Biochemist: The target is maleamate amidohydrolase from Pseudomonadota: MEDIYRERTYGAETIGYGDKPGIVVVDFQTGFTDPQYPLAGAPLVARAVDNTARLLDVARRAGVPVVCCYTAYASVRDMPHWKVAAVREQFIHGHPCTELDPRIYDASYDVPLCKTGASIFFQTPVTSYFAKERVDTVIVTGCVTSGCVRASIIDSFSHGYRTMVPEDCVGDHEEGPHRDNLRDVGRRYADIVDADGVIEFIETWRKKNA

The starting design is a 70-residue minibinder: SSILDDVSPGTILRYYQRFLKALRDAAAAGDFKKGKALFELFERWYGDSPYFDEFRDEYRRLFAEDIARE

This is the structural model for those sequences.
């Protein structure tokens, strides 16, 4: 079947990896990853957590910078106008749902941060940290694909990074929004890859920089 | 094939156990609305899992009177 976007040159270029990767992990916090909470339990997110944990083990051993974010606020007073009731009610500092998922977060290595917008880049020190580390290639993982992940992909693109999205390291509540958002960013802003492809690159990168 | 094929059996079991705990907590609180929402969500996401029949049977047991009134 013909793809009208491809015929109009969308996705004609491959970005490719640059010289040094950095990984952002968007909102793998218990409020999104522990089924006891209203926003959590989706199998696409469960898959993404498992694959991201595997990817991060390799990345850390290779010396790749890793940033893990969580979304939290002091109260409803400092929140944006969220349309998601669970965020308004529960994403308050000190609530267990704001804690980074222990299957993901390694306090001895990862840089943790709190974000207050959709994108991990919005009003956070991620760009300063990656500039210090000389990162030119950003690997975006986390949840949900159609929300904070999408916003983070676009901001990564806008900051001039080569943006890579391992499709099995991002997840959503439903397959449709997950697929459609990956398709849309893959047309314009990022290369869509998988965890194994990123691991292969990191292992090659490690050998060159050992 | 199902997305569940891409999720490890151990993770599926862990998530089933957490859904089951949430379901039982809703029943203990007398919260049928939450119990029904949990059942519908588990059916949507994990209906093809090996734990669905057990989860459905538990839901029907815990909320039998509420379901009958509906």
């Amino acid at each position: 079947m013909e793809d009208i976007y491809r015929e109009r040159t969308y996705g004609a270029e491959t970005i490719g990896y640059g010289d040094k990767p950095g990984i952002v992990v968007v909102d793998f916090q218990t409020g999104f990853t522990d089924p006891q909470y209203p926003l959590a339990g989706a199998p696409l997110v469960a898959r993404a957590v498992d694959n991201t944990a595997r990817l991060l083990d390799v990345a850390r051993r290779a010396g790749v910078p890793v940033v893990c974010c969580y979304t939290a606020y002091a109260s409803v007073r400092d929140m944006p106008h969220w349309k998601v009731a669970a965020v308004r009610e529960q994403f308050i500092h000190g609530h267990p749902c704001t804690e980074l998922d222990p299957r993901i977060y390694d306090a001895s290595y990862d840089v943790p941060l709190c974000k207050t917008g959709a994108s991990i880049f919005f009003q956070t020190p991620v760009t300063s940290y990656f500039a210090k580390e000389r990162v030119d290639t950003v690997i975006v993982t986390g949840c949900v694909t159609s929300g904070c992940v999408r916003a983070s992909i676009i901001d990564s693109f806008s900051h001039g990074y080569r943006t890579m999205v391992p499709e099995d390291c991002v997840g959503d509540h439903e397959e449709g929004p997950h697929r459609d958002n990956l398709r849309d960013v893959g047309r314009r802003y990022a290369d869509i890859v998988d965890a194994d492809g990123v691991i292969e690159f990191i292992e090659t990168w490690r050998k060159k920089n050992a | 094939s199902s997305i569940l094929d891409d999720v490890s059996p151990g993770t599926i079991l862990r998530y089933y156990q957490r859904f089951l705990k949430a379901l039982r907590d809703a029943a203990a609180a007398g919260d049928f609305k939450k119990g029904k929402a949990l059942f519908e969500l588990f059916e949507r996401w994990y209906g093809d899992s090996p734990y669905f029949d057990e989860f459905r049977d538990e839901y029907r047991r815990l909320f039998a009177e509420d379901i009958a009134r509906e």

Where does it sit?

Structural biologist: Its two helices cover the target's loop from Asp34 to Ala42 and the helix bearing Pro43, Ala46, Arg47 and Asp50, which its N-terminal loop also meets. All structures and outcomes here are computed, with no experimental confirmation. Each round mutates the template, the best design so far.

Biochemist: Suppose someone mutates Asp6 to Leu. Is that an upgrade?

Structural biologist: Asp6, in the binder's loop, forms a salt bridge with target Arg47. Yes, a large predicted upgrade, so Leu6 enters the template. It packs against Arg47 without the charge pair. Aspartate seems a poor fit here, though the contacts don't show why.

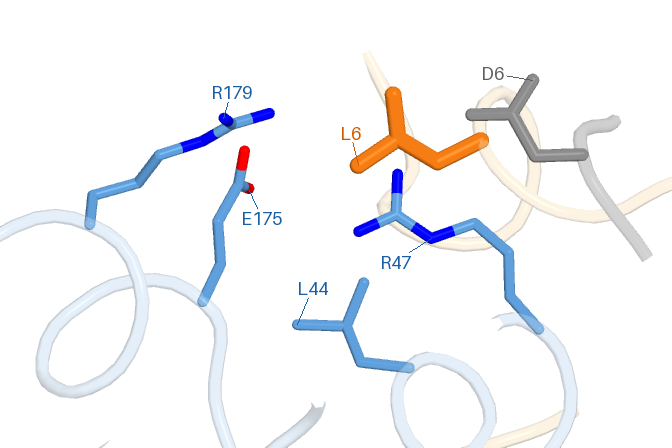
Asp6 to Leu near target Leu44 and Arg47, with the old side chain gray, the new orange and target residues blue. In every panel, a dashed line is a polar contact in that particular model; some don't hold up in repeat predictions, and the text doesn't count them.

Biochemist: Does Thr11 to Arg, in helix 1, lose or gain affinity?

Structural biologist: Thr11 touches target Ala46 and hydrogen-bonds to Asp50. Predicted affinity falls sharply, so Thr11 stays. The binder can't be placed reliably; perhaps arginine is too bulky.

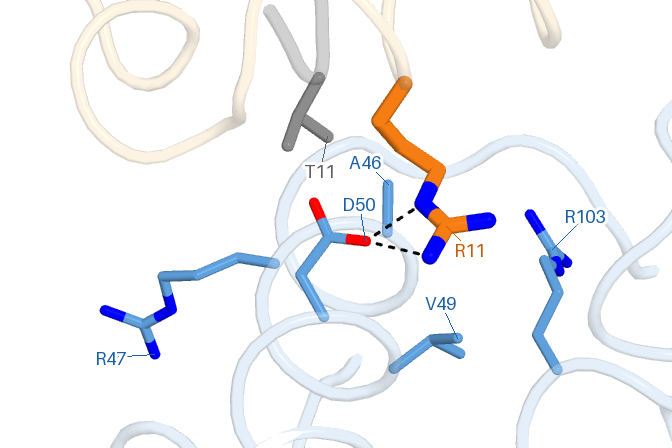
Thr11 to Arg near target Ala46 and Asp50.

Biochemist: Is Thr11 to Val, against those same residues, likely to harm binding?

Structural biologist: No, it's predicted neutral, and the template stands. Valine, shaped like threonine, touches both without the hydrogen bond, suggesting size matters more than the hydroxyl.

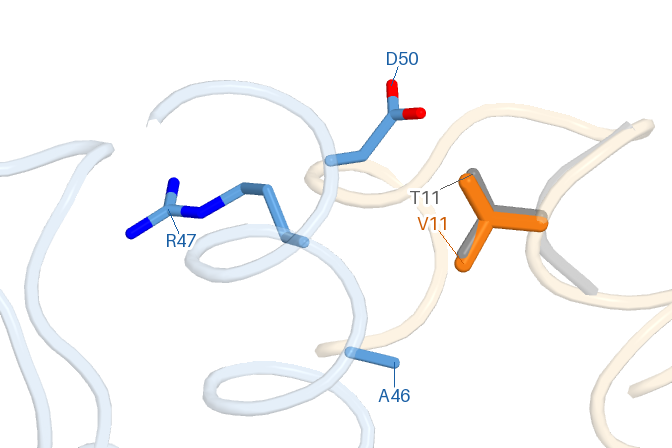
Thr11 to Val beside target Ala46 and Asp50.

Biochemist: Would Leu4 to Val with Tyr46 to Ala be an upgrade?

Structural biologist: Both originals contact target Pro43, and Tyr46, in helix 2, hydrogen-bonds to the target's Gly41 backbone. No, a large predicted downgrade, and neither is kept. Neither smaller replacement holds a steady contact, which probably explains it, though their effects can't be separated.

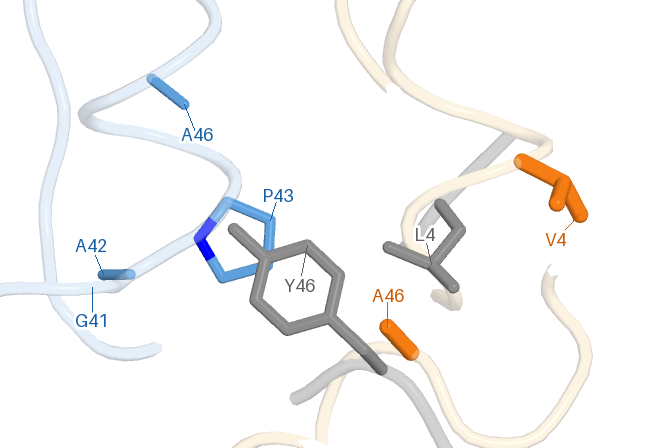
Leu4 to Val and Tyr46 to Ala around target Gly41 and Pro43.

Biochemist: Does Leu38 to Ile, in helix 2, gain or lose affinity?

Structural biologist: Leu38 only grazes target Pro35. Neither gain nor loss is predicted, so leucine stays. Isoleucine is equally peripheral, presumably leaving little at stake.

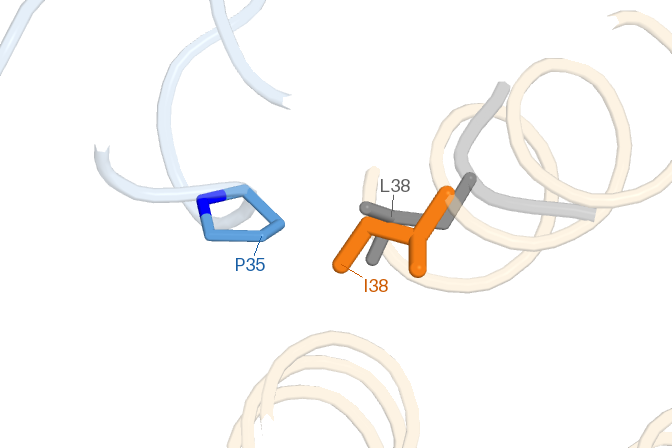
Leu38 to Ile near target Pro35.

Biochemist: Is Phe19 to Lys likely to be harmful?

Structural biologist: Phe19, in helix 1, rests on target Pro35 and Gly41. Yes, it's predicted to be very harmful, and is dropped. Lysine touches Pro35 and hydrogen-bonds to its backbone but loses Gly41. That bond apparently can't replace a broad ring.

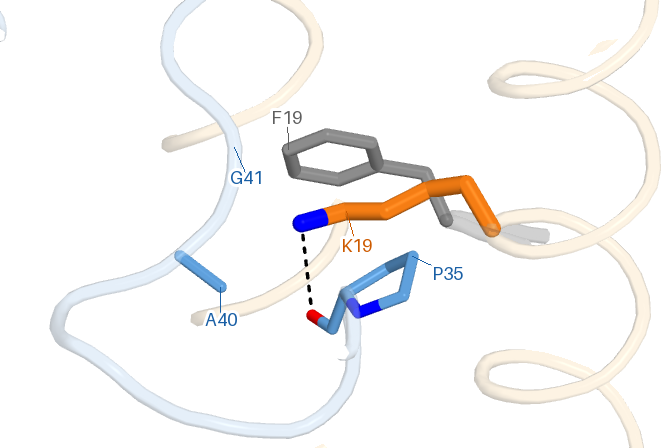
Phe19 to Lys beside target Pro35 and Gly41.

Biochemist: Suppose helix 2 takes Leu41 to Lys and Trp45 to Tyr. An upgrade?

Structural biologist: Leu41 brushes target Pro38; Trp45 covers target Ala40 through Pro43 and hydrogen-bonds to His173's backbone. Yes, a predicted upgrade, and both join the template. Lys41 hydrogen-bonds to the target backbone at Pro35, Tyr37 and Ala40, while Tyr45 still covers Gly41 through Pro43. Lysine's ammonium group plausibly suits the loop's carbonyls, but neither mutation can take sole credit.

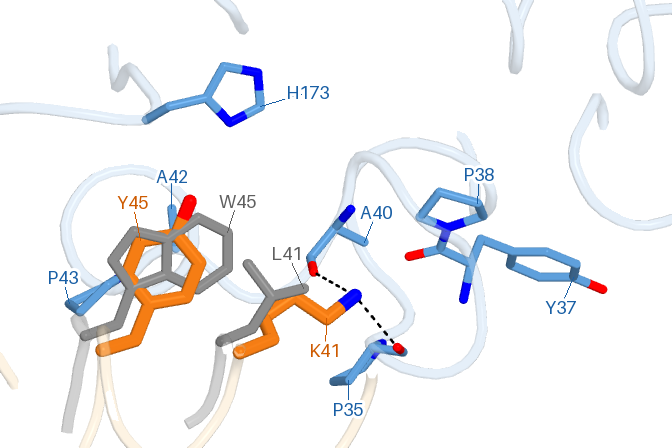
Leu41 to Lys and Trp45 to Tyr among target Pro35, Tyr37, Ala40, Pro43 and His173.

Biochemist: Given those backbone bonds, does Lys41 to Arg lose or gain affinity?

Structural biologist: Neither, by prediction, so lysine remains. Arginine makes the same bonds and also touches target Pro38; either positive donor seems to serve.

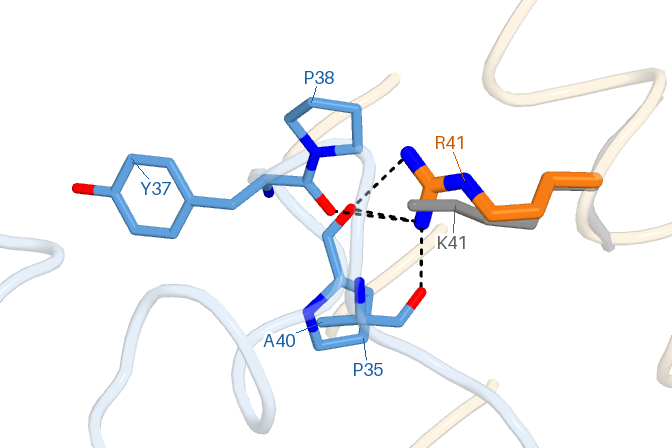
Lys41 to Arg by target Pro35, Tyr37, Pro38 and Ala40.

Biochemist: Is Ile3 to Lys with Tyr45 to Thr likely to hurt?

Structural biologist: Ile3, in the loop, contacts target Pro43, Leu44 and Glu175; Tyr45 spans target Gly41 through Pro43. Yes, modelled binding suffers greatly, and both are discarded. Lys3 scarcely reaches Pro43, and Thr45 keeps only that proline. Lost packing at either or both positions is the likely cause.

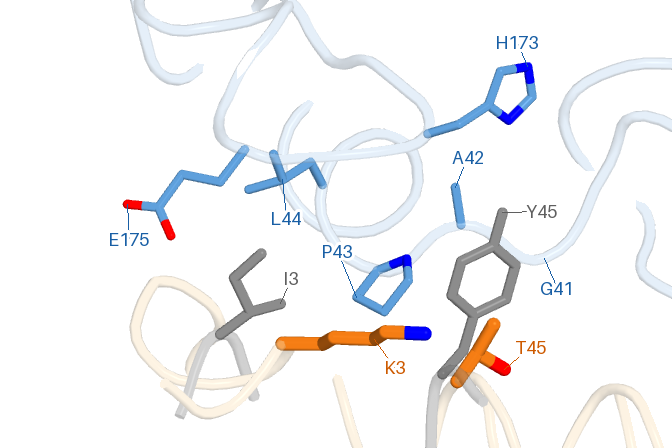
Ile3 to Lys and Tyr45 to Thr along target Gly41 through Leu44.

Biochemist: Would Leu6 to Val be an upgrade?

Structural biologist: Leu6 leans on target Arg47. No, the prediction is more of a wash, and leucine stays. Valine still reaches Arg47, so the extra carbon appears dispensable.

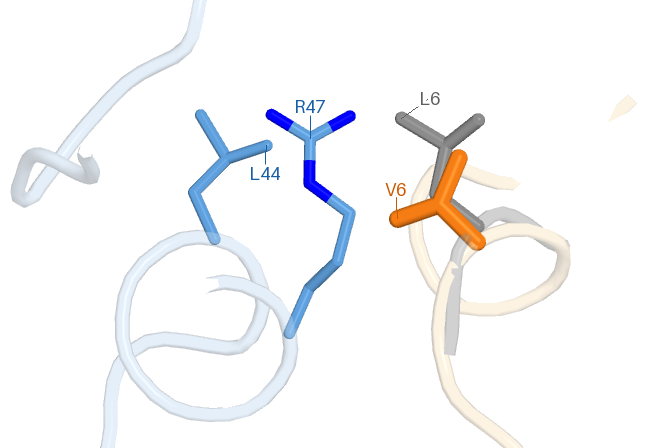
Leu6 to Val near target Leu44 and Arg47.

Biochemist: Does affinity rise or fall with Phe19 to Tyr, at the ring covering target Pro35 and Gly41?

Structural biologist: Computed affinity holds level, leaving the template unchanged. Tyrosine keeps both contacts and adds a hydrogen bond to Gly41's backbone. The ring seems to be what counts.

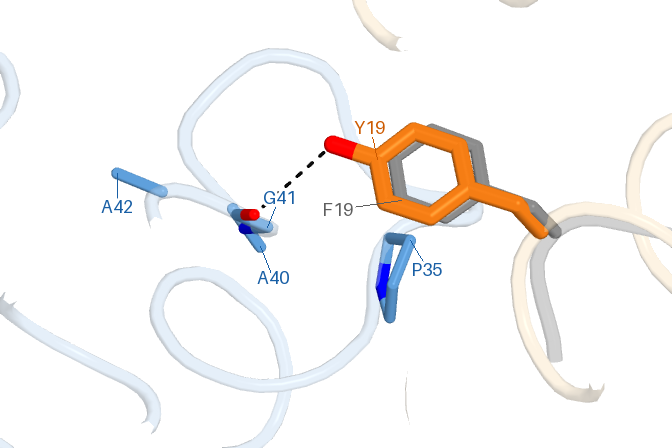
Phe19 to Tyr beside target Pro35 and Gly41.

Biochemist: Is Lys34 to Gln likely to do harm?

Structural biologist: Lys34, in helix 2, just skims target Gln36. No, it's expected to be neutral, and isn't adopted. Glutamine hydrogen-bonds to Gln36's backbone, perhaps merely replacing a bond to water.

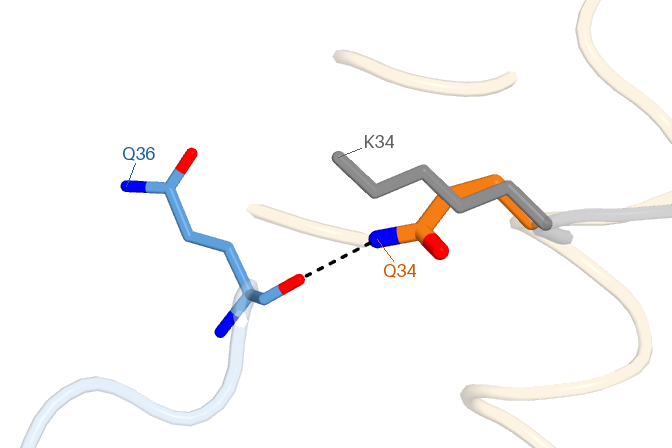
Lys34 to Gln next to target Gln36.

Biochemist: Suppose someone mutates Leu6 to Glu, where leucine meets target Arg47. Is that an upgrade?

Structural biologist: No, a predicted wash, so Leu6 remains. Glutamate forms a salt bridge with Arg47, as aspartate does. Negative charge is therefore tolerated in this template; aspartate's drawback may be carrying it so close to the backbone.

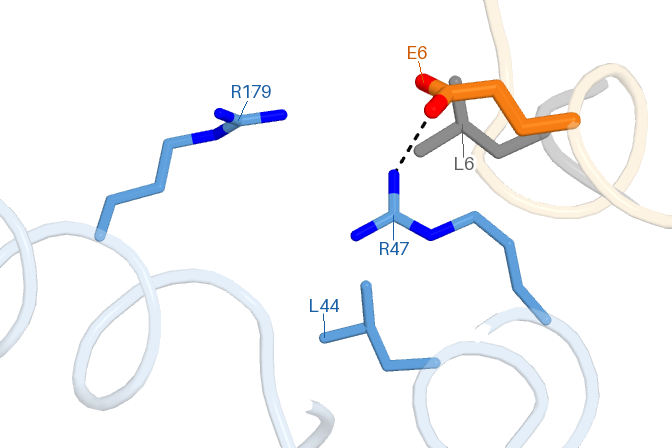
Leu6 to Glu near target Arg47 and Arg179.

Biochemist: Does Ile3 to Asn with Tyr45 to Phe lose or gain affinity?

Structural biologist: Ile3 still meets target Pro43, Leu44 and Glu175, and Tyr45 target Gly41 through Pro43. The pair loses predicted affinity and is set aside. Asn3 gives up Glu175, while Phe45 keeps the ring's contacts. Added polarity at position 3 or the missing hydroxyl at 45 could be responsible.

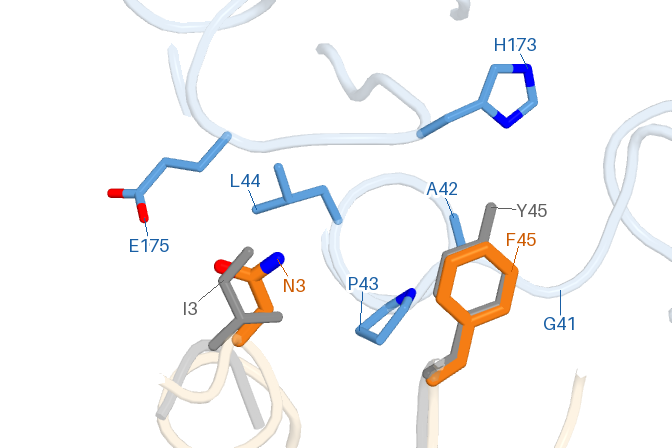
Ile3 to Asn and Tyr45 to Phe around target Pro43, Leu44, His173 and Glu175.

Biochemist: Is Tyr15 to Met likely to be harmful?

Structural biologist: Tyr15, in helix 1, contacts target Pro35, Gly41 and Ala46 and hydrogen-bonds to Arg103. No, it's predicted to be beneficial, and joins the template. Methionine keeps the packing without that bond, and binder Leu6 shifts from target Arg47 to Leu44 and Glu175. A flexible nonpolar chain may fit this patch more comfortably.

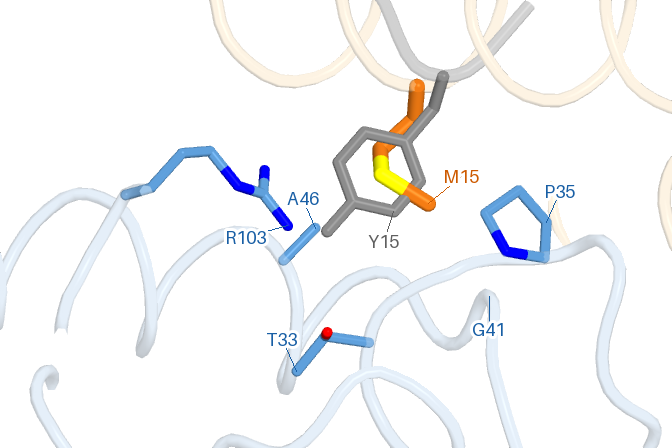
Tyr15 to Met among target Pro35, Gly41, Ala46 and Arg103.

Biochemist: Which design is best overall?

Structural biologist: The one carrying Leu6, Met15, Lys41 and Tyr45, predicted to bind far better than the start: SSILDLVSPGTILRMYQRFLKALRDAAAAGDFKKGKALFEKFERYYGDSPYFDEFRDEYRRLFAEDIARE

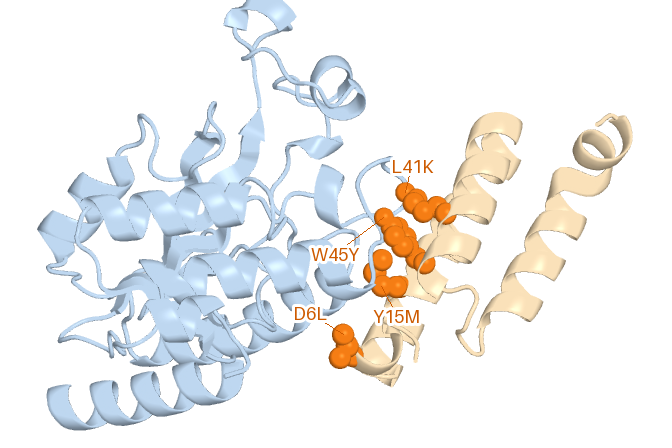
The final complex, with the target pale blue, the binder pale orange and side chains that differ from the start as orange spheres.

Biochemist: So what does this target want from a binder?

Structural biologist: The predictions favor covering target Pro35 and Gly41 through Pro43 with methionine at binder position 15 and an aromatic ring at 19. Judging from paired mutations, they also favor tyrosines at 45 and 46, sizeable nonpolar residues at 3 and 4, and lysine at 41 to reach the target loop's backbone, with arginine an equal substitute. Position 11 suits compact threonine or valine, and 6 accepts leucine, valine or glutamate.

They disfavor aspartate at 6, arginine at 11, lysine at 19 and stripping the packing around target Pro43. An added hydrogen bond alone, as at 19 or 34, brings no predicted gain.